A minibinder against aminoglycoside N(6')-acetyltransferase

The starting design is a helical minibinder of 66 residues that rests its first and fourth helices against aminoglycoside N(6')-acetyltransferase type 1 from Clostridium and runs its C-terminal tail along one of the enzyme's strands. All structures and binding effects here are computed, so experiments might show something different.

Target sequence: MEFSKSLQEYSFERVNQETINSLVDLELELWPDNERESLLRDTFVLLDNSDNNIFLVCRKSNQNVGFIHVSLRHDYVEGADFSPTGFIEGIYVEESFRGIGIARKLVECGEVWCREKGCRQLASDIELNNKGSFDFHNSIGFEETNRIICFLKNI

Starting binder: MRAIPADLLRRYQEQAIMRLARNNERLRDAGLTLEEAKEVIDEDDPEVQAYVRLYAFRAQGAAIRV

Backbone model:
């Protein structure tokens, strides 16, 4: 595994059945309202479908500091011109490890996998109030395609 | 995880069923409608359940924190 000089102390590894628990720990930090057993079971099932899912973990020494889940989507993806389209299902980096390029490297690894699967585009989406994620996507080459404003009236 | 309202659960299940139908090459080539896909993919399938929960987690926000 290769990474920039600034990330020499970090490894970026595909998750497998033997390393799944290190990934689930990070997923629980991203989605803390989840139960560990359910998340482990779901992650195991998705990971087993390796033709359509990849999970990568970033480690510093023995510490798991970030992960990405990229999938293939064969259906409509907003703004996409080609199918299948890679899609970032989740990405998380521990707060104290942000700002040094870990998330960019995780996405780059996901892109390599997507190209191996025949994808020509990688897509993502965010909630409008997530400014940090908005800035991140712009900084690494994503282009905004569309926004949705939802209205609701109680009657 | 909090309980998913019944109408939302059904929508997530239908989305997940179609996702599985498109992820599988043979089913994708068949071009199944939702009703056809529901005949061959059970809503209790573990992979359907995994996608339903993923959709619910993503709807809670913060799928990306970097």
């Amino acid at each position: 595994m290769e990474f920039s000089k600034s990330l020499q102390e970090y490894s970026f590894e595909r998750v497998n059945q033997e390393t799944i628990n290190s990934l689930v720990d990070l997923e629980l930090e991203l989605w803390p309202d989840n139960e560990r057993e359910s998340l482990l079971r779901d992650t195991f099932v998705l990971l087993d479908n390796s033709d359509n899912n990849i999970f990568l973990v970033c480690r510093k020494s023995n510490q798991n500091v970030g992960f990405i889940h990229v999938s293939l989507r064969h259906d409509y993806v907003e703004g996409a011109d080609f199918s299948p389209t890679g899609f970032i299902e989740g990405i998380y980096v521990e707060e104290s490890f942000r700002g040094i390029g870990i998330a960019r490297k995780l996405v780059e690894c996901g892109e390599v996998w997507c190209r191996e699967k025949g994808c020509r585009q990688l897509a993502s989406d965010i909630e409008l109030n997530n400014k940090g994620s908005f800035d991140f996507h712009n900084s690494i080459g994503f282009e905004e395609t569309n926004r949705i404003i939802c209205f609701l009236k109680n009657i | 995880m909090r309980a998913i309202p019944a109408d939302l659960l059904r929508r997530y299940q239908e989305q997940a069923i179609m996702r599985l139908a498109r992820n599988n090459e043979r089913l994708r080539d068949a071009g199944l409608t939702l009703e056809e896909a529901k005949e061959v993919i059970d809503e209790d399938d573990p992979e359907v359940q995994a996608y339903v929960r993923l959709y619910a987690f993503r709807a809670q926000g913060a799928a990306i924190r970097v």

On the binder's fourth helix, Glu47, Ala50, Tyr51 and Arg53 face the target helix bearing Asp42, Val45 and Leu46. Binder Arg19 and Arg58 converge on target Glu89, while binder Arg22, Asn23 and Arg28 reach the target loops around Asn52 and His74. The tail makes backbone hydrogen bonds with target Ile91 and Val93. Each mutant is made from the current lead, initially this design, and judged against it.

The first mutant is E47D/R58K. Binder Glu47 touches target Val45 and hydrogen-bonds to Asn49, while binder Arg58 forms salt bridges with target Glu89 and Asp125. The pair is predicted to be detrimental to binding and is set aside. Asp47 loses the hydrogen bond, and Lys58 keeps Asp125 but lets go of Glu89. Shorter reach may be the trouble at either position.

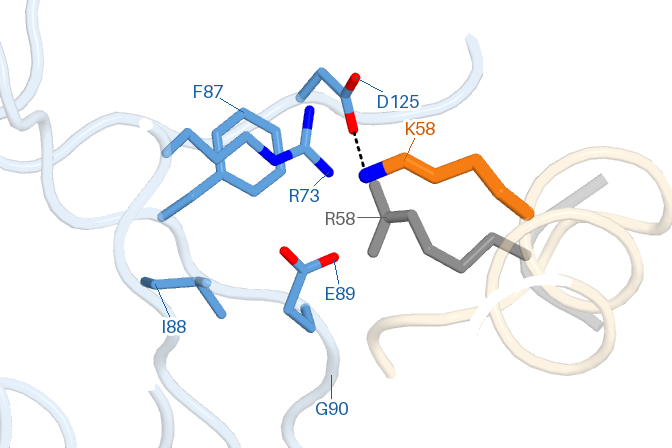
R58K near target Arg73, Glu89 and Asp125, with the old side chain gray, the new one orange and target residues blue. Only one of the repeated predictions is pictured each time, with dashes for its possible hydrogen bonds; only those that persist from model to model count as bonds in the text.

In A62G/R65K, binder Ala62 only grazes target Leu30 and Trp31, and binder Arg65 lies against target Leu30 and Tyr92, close to Arg98. Predicted binding rises, and this becomes the current lead. The Gly62 backbone now hydrogen-bonds to target Glu127, while Lys65 preserves the packing and strand pairing without the close approach to Arg98. A more flexible tail, less charge repulsion or both could account for the gain.

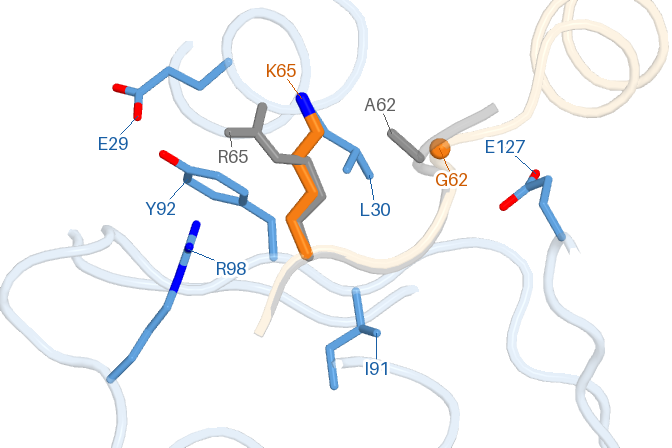
A62G/R65K with target Leu30, Tyr92, Arg98 and Glu127.

Next is L20A/N23D. Binder Leu20 has no lasting contact with the target, whereas binder Asn23 sits against target Asn52 and hydrogen-bonds to His74. Modelled affinity improves, and both mutations are carried forward. Asp23 keeps its backbone hydrogen bond to Asn52 and trades His74 for target Asn49, while binder Pro46 takes over from Glu47 against target Val45. The new hydrogen bond may help, though its effect cannot be separated from that of L20A.

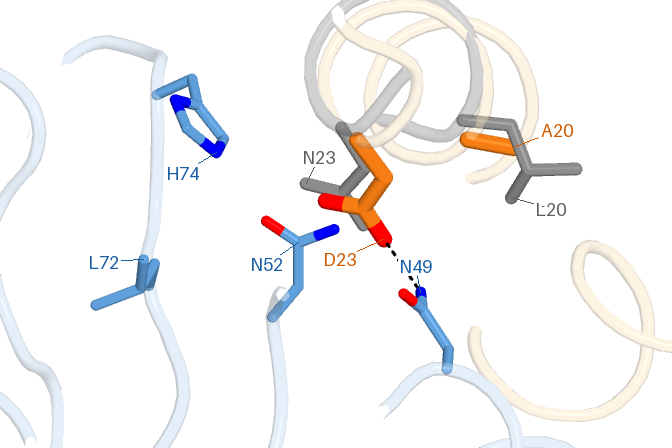
L20A/N23D with target Asn49, Asn52 and His74.

D23M replaces the binder aspartate that now engages target Asn49 and Asn52. It is likely to be highly detrimental to predicted binding, so the current lead stands. The binder can no longer be placed reliably, leaving no contacts to interpret. A long nonpolar side chain plausibly fits poorly between these amides.

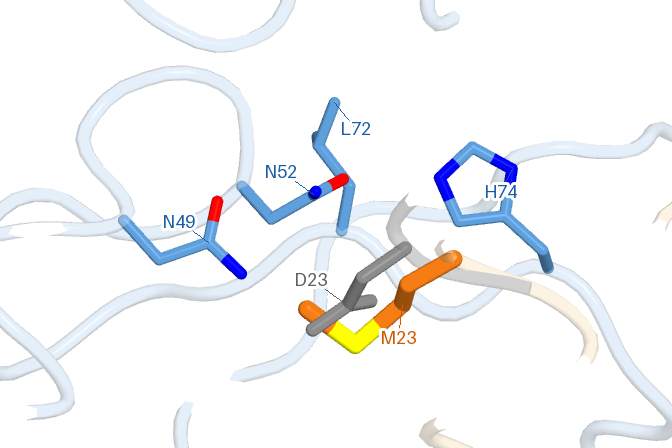
D23M with target Asn49, Asn52 and His74.

V66S changes the binder's terminal valine, which nestles among target Ile91, Tyr92, Val93, Ala103 and Phe136. Computed binding drops, and valine stays. Serine only skims the pocket, and binder Ile64 loses contact with target Ser133. A small hydroxyl side chain probably leaves this largely hydrophobic site underfilled.

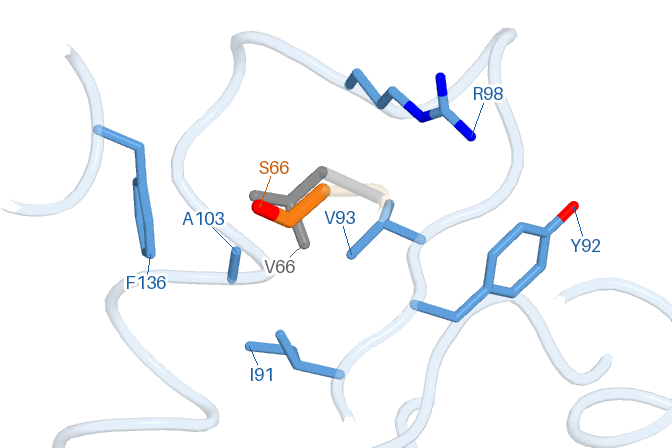
V66S with target Ile91, Val93, Ala103 and Phe136.

D23H puts an imidazole where binder Asp23 meets target Asn49 and Asn52. Predicted affinity worsens sharply, and the mutant is dropped. Histidine still touches Asn52 and hydrogen-bonds to Asn49, but the backbone bond to Asn52 disappears, as does the salt bridge from binder Arg58 to target Glu89. The ring may shift the binder enough to disturb distant contacts.

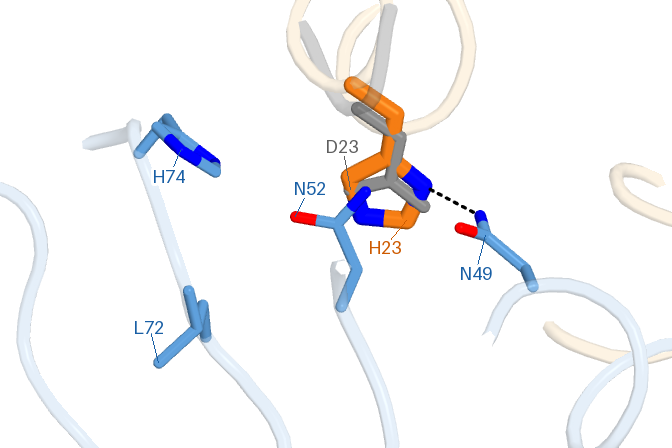
D23H with target Asn49, Asn52 and His74.

R53S alters a binder arginine that forms a salt bridge with target Asp42 and lies near target Arg41. The mutation is expected to be roughly neutral for binding, and the current lead is unchanged. Ser53 hydrogen-bonds to Asp42, and relief from repulsion by Arg41 may offset the lost salt bridge.

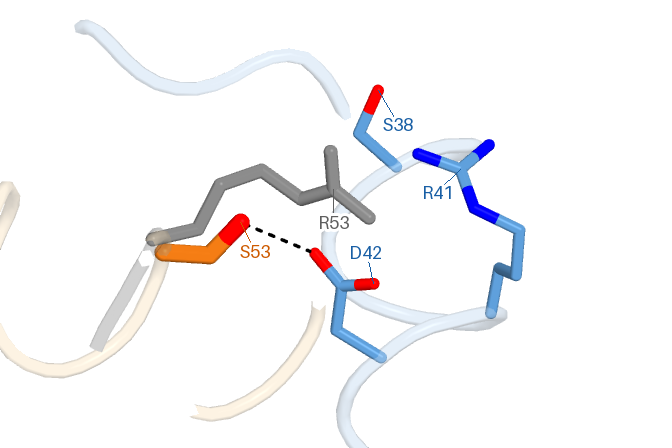
R53S with target Ser38, Arg41 and Asp42.

In R28F/K65N, binder Arg28 starts out touching and hydrogen-bonding to target His74, with binder Lys65 across target Leu30 and Tyr92. Modelled binding drops steeply, and neither mutation is kept. Phe28 finds no stable partner. Asn65 retains the strand pairing and gains a hydrogen bond to target Arg98, but gives up Leu30. Losing His74, Leu30 or both could be responsible.

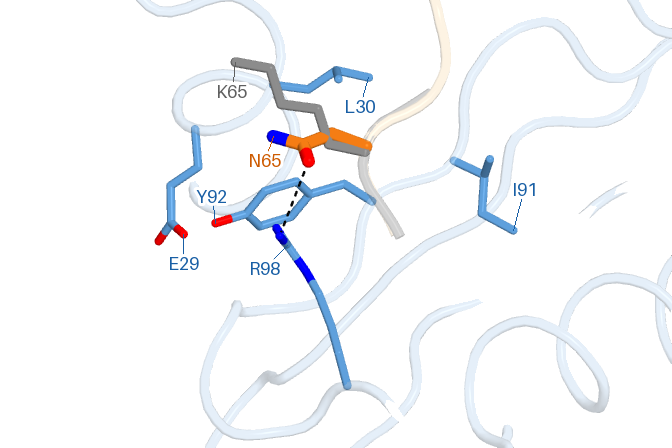
K65N with target Leu30, Tyr92 and Arg98.

R19M/D23P changes binder Arg19, which bonds to target Ser71 and Glu89, along with binder Asp23 beside target Asn49 and Asn52. Computed affinity is far worse, so the current lead holds. Met19 settles against target Leu72 and Arg73 without those polar bonds, Pro23 disengages, and binder Arg28 loses target His74. The missing salt bridge and proline's strain on the helix are both reasonable suspects.

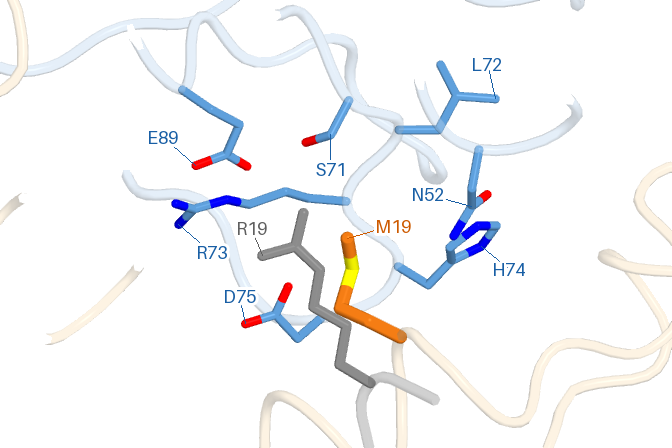
R19M with target Ser71, Leu72, Arg73 and Glu89.

R19Y/Q49R replaces the same binder arginine together with binder Gln49, which just brushes target Asp42. The pair is predicted to be very damaging to binding and is discarded. No dependable bound arrangement emerges. This fits a need for arginine beside target Glu89, although neither mutant at position 19 tests that alone.

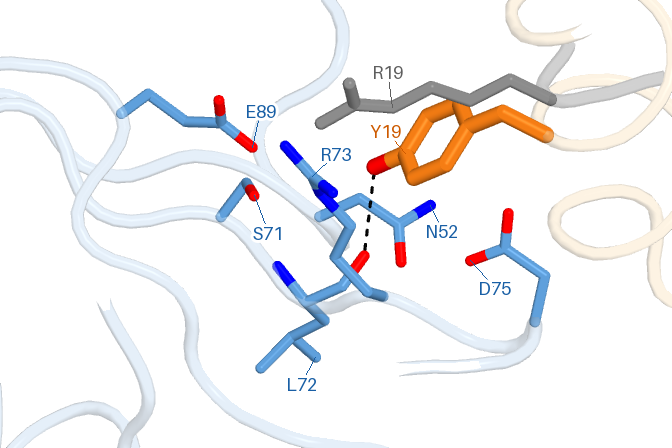
R19Y with target Ser71, Arg73 and Glu89.

D23N/E47Q turns two binder acids, both hydrogen-bonded to target Asn49, into amides. Predicted binding stays about level, and the current lead is retained. Gln47 keeps its bond to Asn49, while Asn23 loses that partner but preserves the backbone bond to target Asn52. Charge seems dispensable here, and compact polar shape may be what matters at binder position 23.

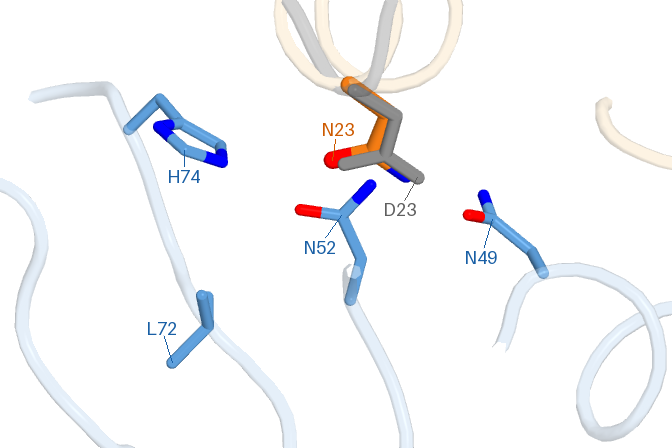
D23N with target Asn49, Asn52 and His74.

In R22Q/R53K, binder Arg22 lies against target His74 and pairs with Asp75, while binder Arg53 pairs with target Asp42. Modelled affinity worsens, and both arginines stay. Gln22 hardly reaches its loop, whereas Lys53 keeps the salt bridge and adds a hydrogen bond to target Ser38. Since position 53 also tolerates serine, R22Q is the likelier cause, though it is not isolated.

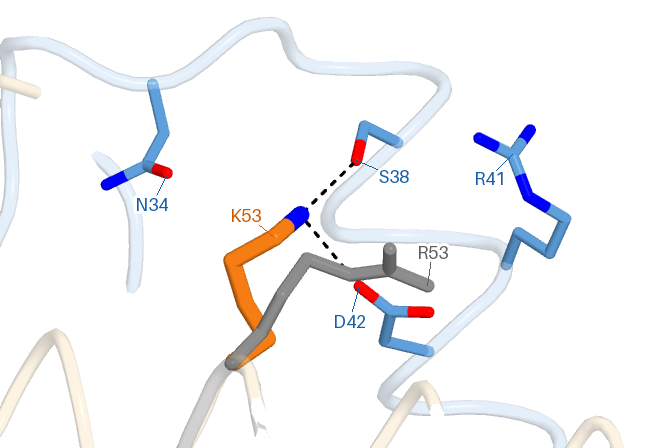
R53K with target Ser38, Arg41 and Asp42.

A50L enlarges a binder alanine that sits against target Asp42, Val45 and Leu46. It is expected to be strongly detrimental to binding, and alanine is kept. The complex has no trustworthy geometry, so the reason is an inference: the two helices probably approach too closely to admit a leucine.

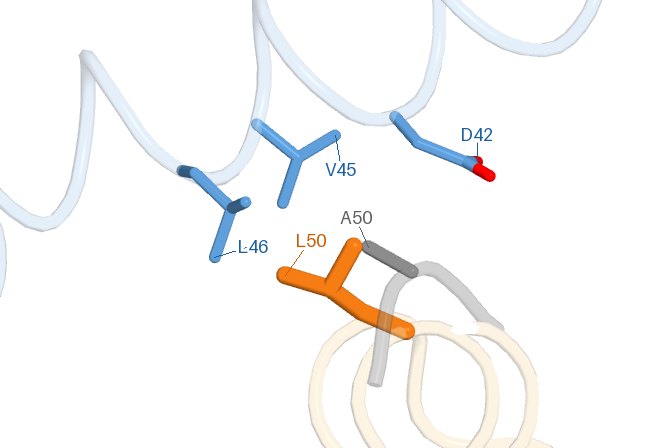
A50L with target Asp42, Val45 and Leu46.

E47L replaces binder Glu47, whose remaining contact is a hydrogen bond to target Asn49. Computed binding rises, making this the current lead. Leu47 lies against both Val45 and Asn49 of the target, and new hydrogen bonds join binder Tyr51 to target Asn49 and binder Arg53 to target Ser38. Covering the valine with a nonpolar side chain appears more useful than the polar bond that glutamate or glutamine offers.

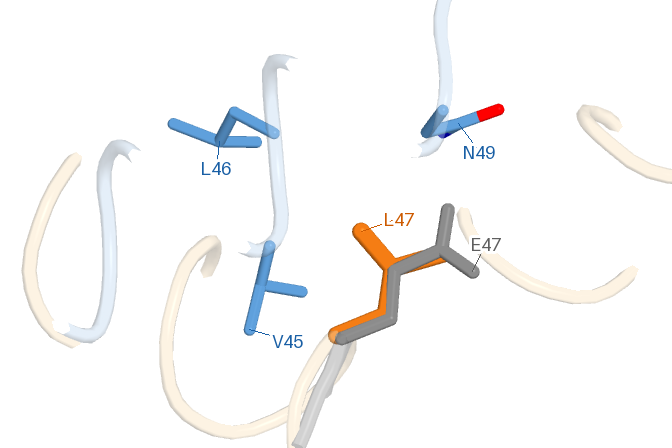
E47L with target Val45, Leu46 and Asn49.

Y51P/I64K changes binder Tyr51, which touches target Leu46 and bonds to Asn49 and Asn53, and binder Ile64, which rests on target Ile91 and Ser133. Predicted affinity worsens greatly, and the pair is left behind. The binder has no convincing placement. Proline could distort the fourth helix, and lysine could bring a charge into a partly nonpolar site, but their effects cannot be told apart.

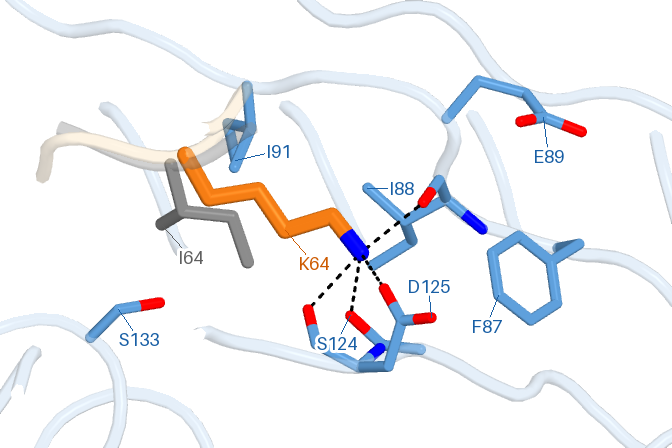
I64K with target Ile91, Asp125 and Ser133.

D23Q/V66F lengthens binder Asp23 beside target Asn49 and Asn52, and enlarges binder Val66 in the pocket around target Phe136. Modelled binding falls a long way, and the current lead stands. Gln23 loses its hydrogen bonds. Phe66 still occupies the pocket, but it loses target Tyr92, and binder Ile64 slips off target Ser133. Extra bulk at either site may unsettle the fit.

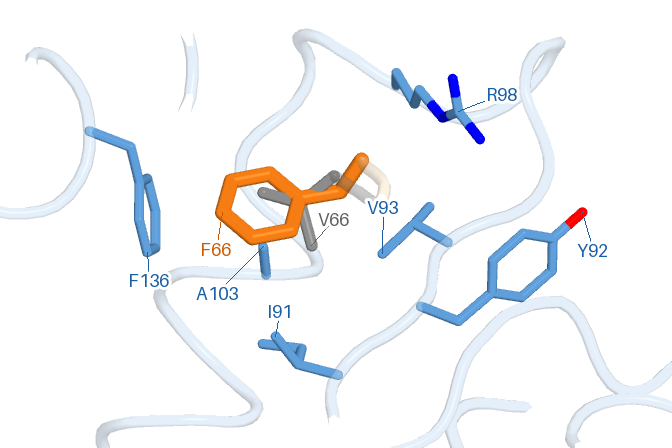
V66F with target Ile91, Val93, Arg98 and Phe136.

L54K places a positive charge where binder Leu54 rests against target Glu89. The mutation is predicted to be severely detrimental to binding and is not kept. Lysine pairs with target Glu27 instead and touches Trp31, while binder Tyr51, Arg53 and Arg58 each lose an interaction. Leucine probably helps seat this helix in a way the new salt bridge cannot replace.

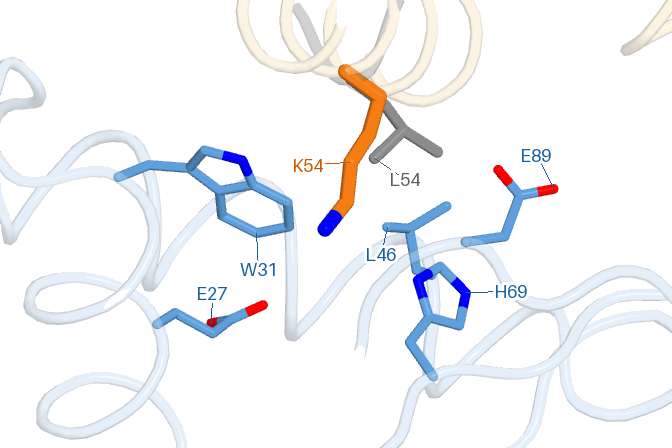
L54K with target Glu27, Trp31 and Glu89.

F57M exchanges the binder ring that contacts target Trp31, Asn34 and Leu39 for a flexible thioether. Predicted binding improves, and the mutant becomes the current lead. Met57 keeps the same partners, and binder Met1 now touches target Asn34. Methionine may fit the surface more comfortably, but the contacts do not clearly explain the gain.

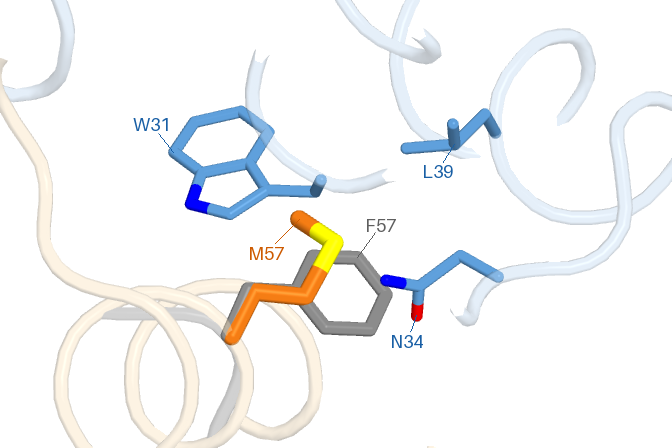
F57M with target Trp31, Asn34 and Leu39.

The best design overall carries L20A/N23D/E47L/F57M/A62G/R65K. It is predicted to bind far better than the starting design, and its interface is modelled with confidence.

Final binder: MRAIPADLLRRYQEQAIMRAARDNERLRDAGLTLEEAKEVIDEDDPLVQAYVRLYAMRAQGGAIKV

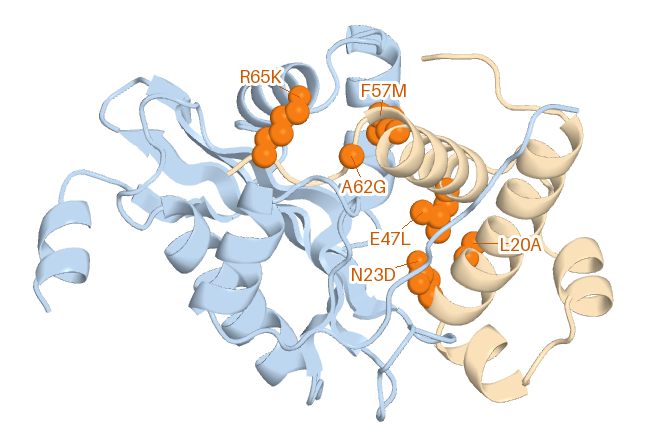
The final complex, with the target pale blue, the binder pale orange and side chains that differ from the start as orange spheres.

For this target, the predictions favor a closely fitting, largely nonpolar face on the binder's fourth helix: leucine at 47 and 54, a small alanine at 50 and methionine at 57, with Tyr51 supplying hydrogen bonds. Position 53 is more forgiving. They also favor a tail paired with the target strand at Ile91 and Val93, carrying Gly62 and Lys65, which were tested together, a hydrophobic Ile64, and a valine at 66 to fill the pocket.

Among the polar contacts, the favored designs keep binder Arg19 and Arg58 at target Glu89, and binder Arg22 and Arg28 at the target's His74 and Asp75 loop, although that evidence comes from double mutants. Binder position 23 does best with a compact aspartate or asparagine that preserves the backbone bond to target Asn52. The predictions argue against bulk at binder positions 23 and 50, lysine at 54, serine at 66 and, more tentatively, new prolines in the contacting helices.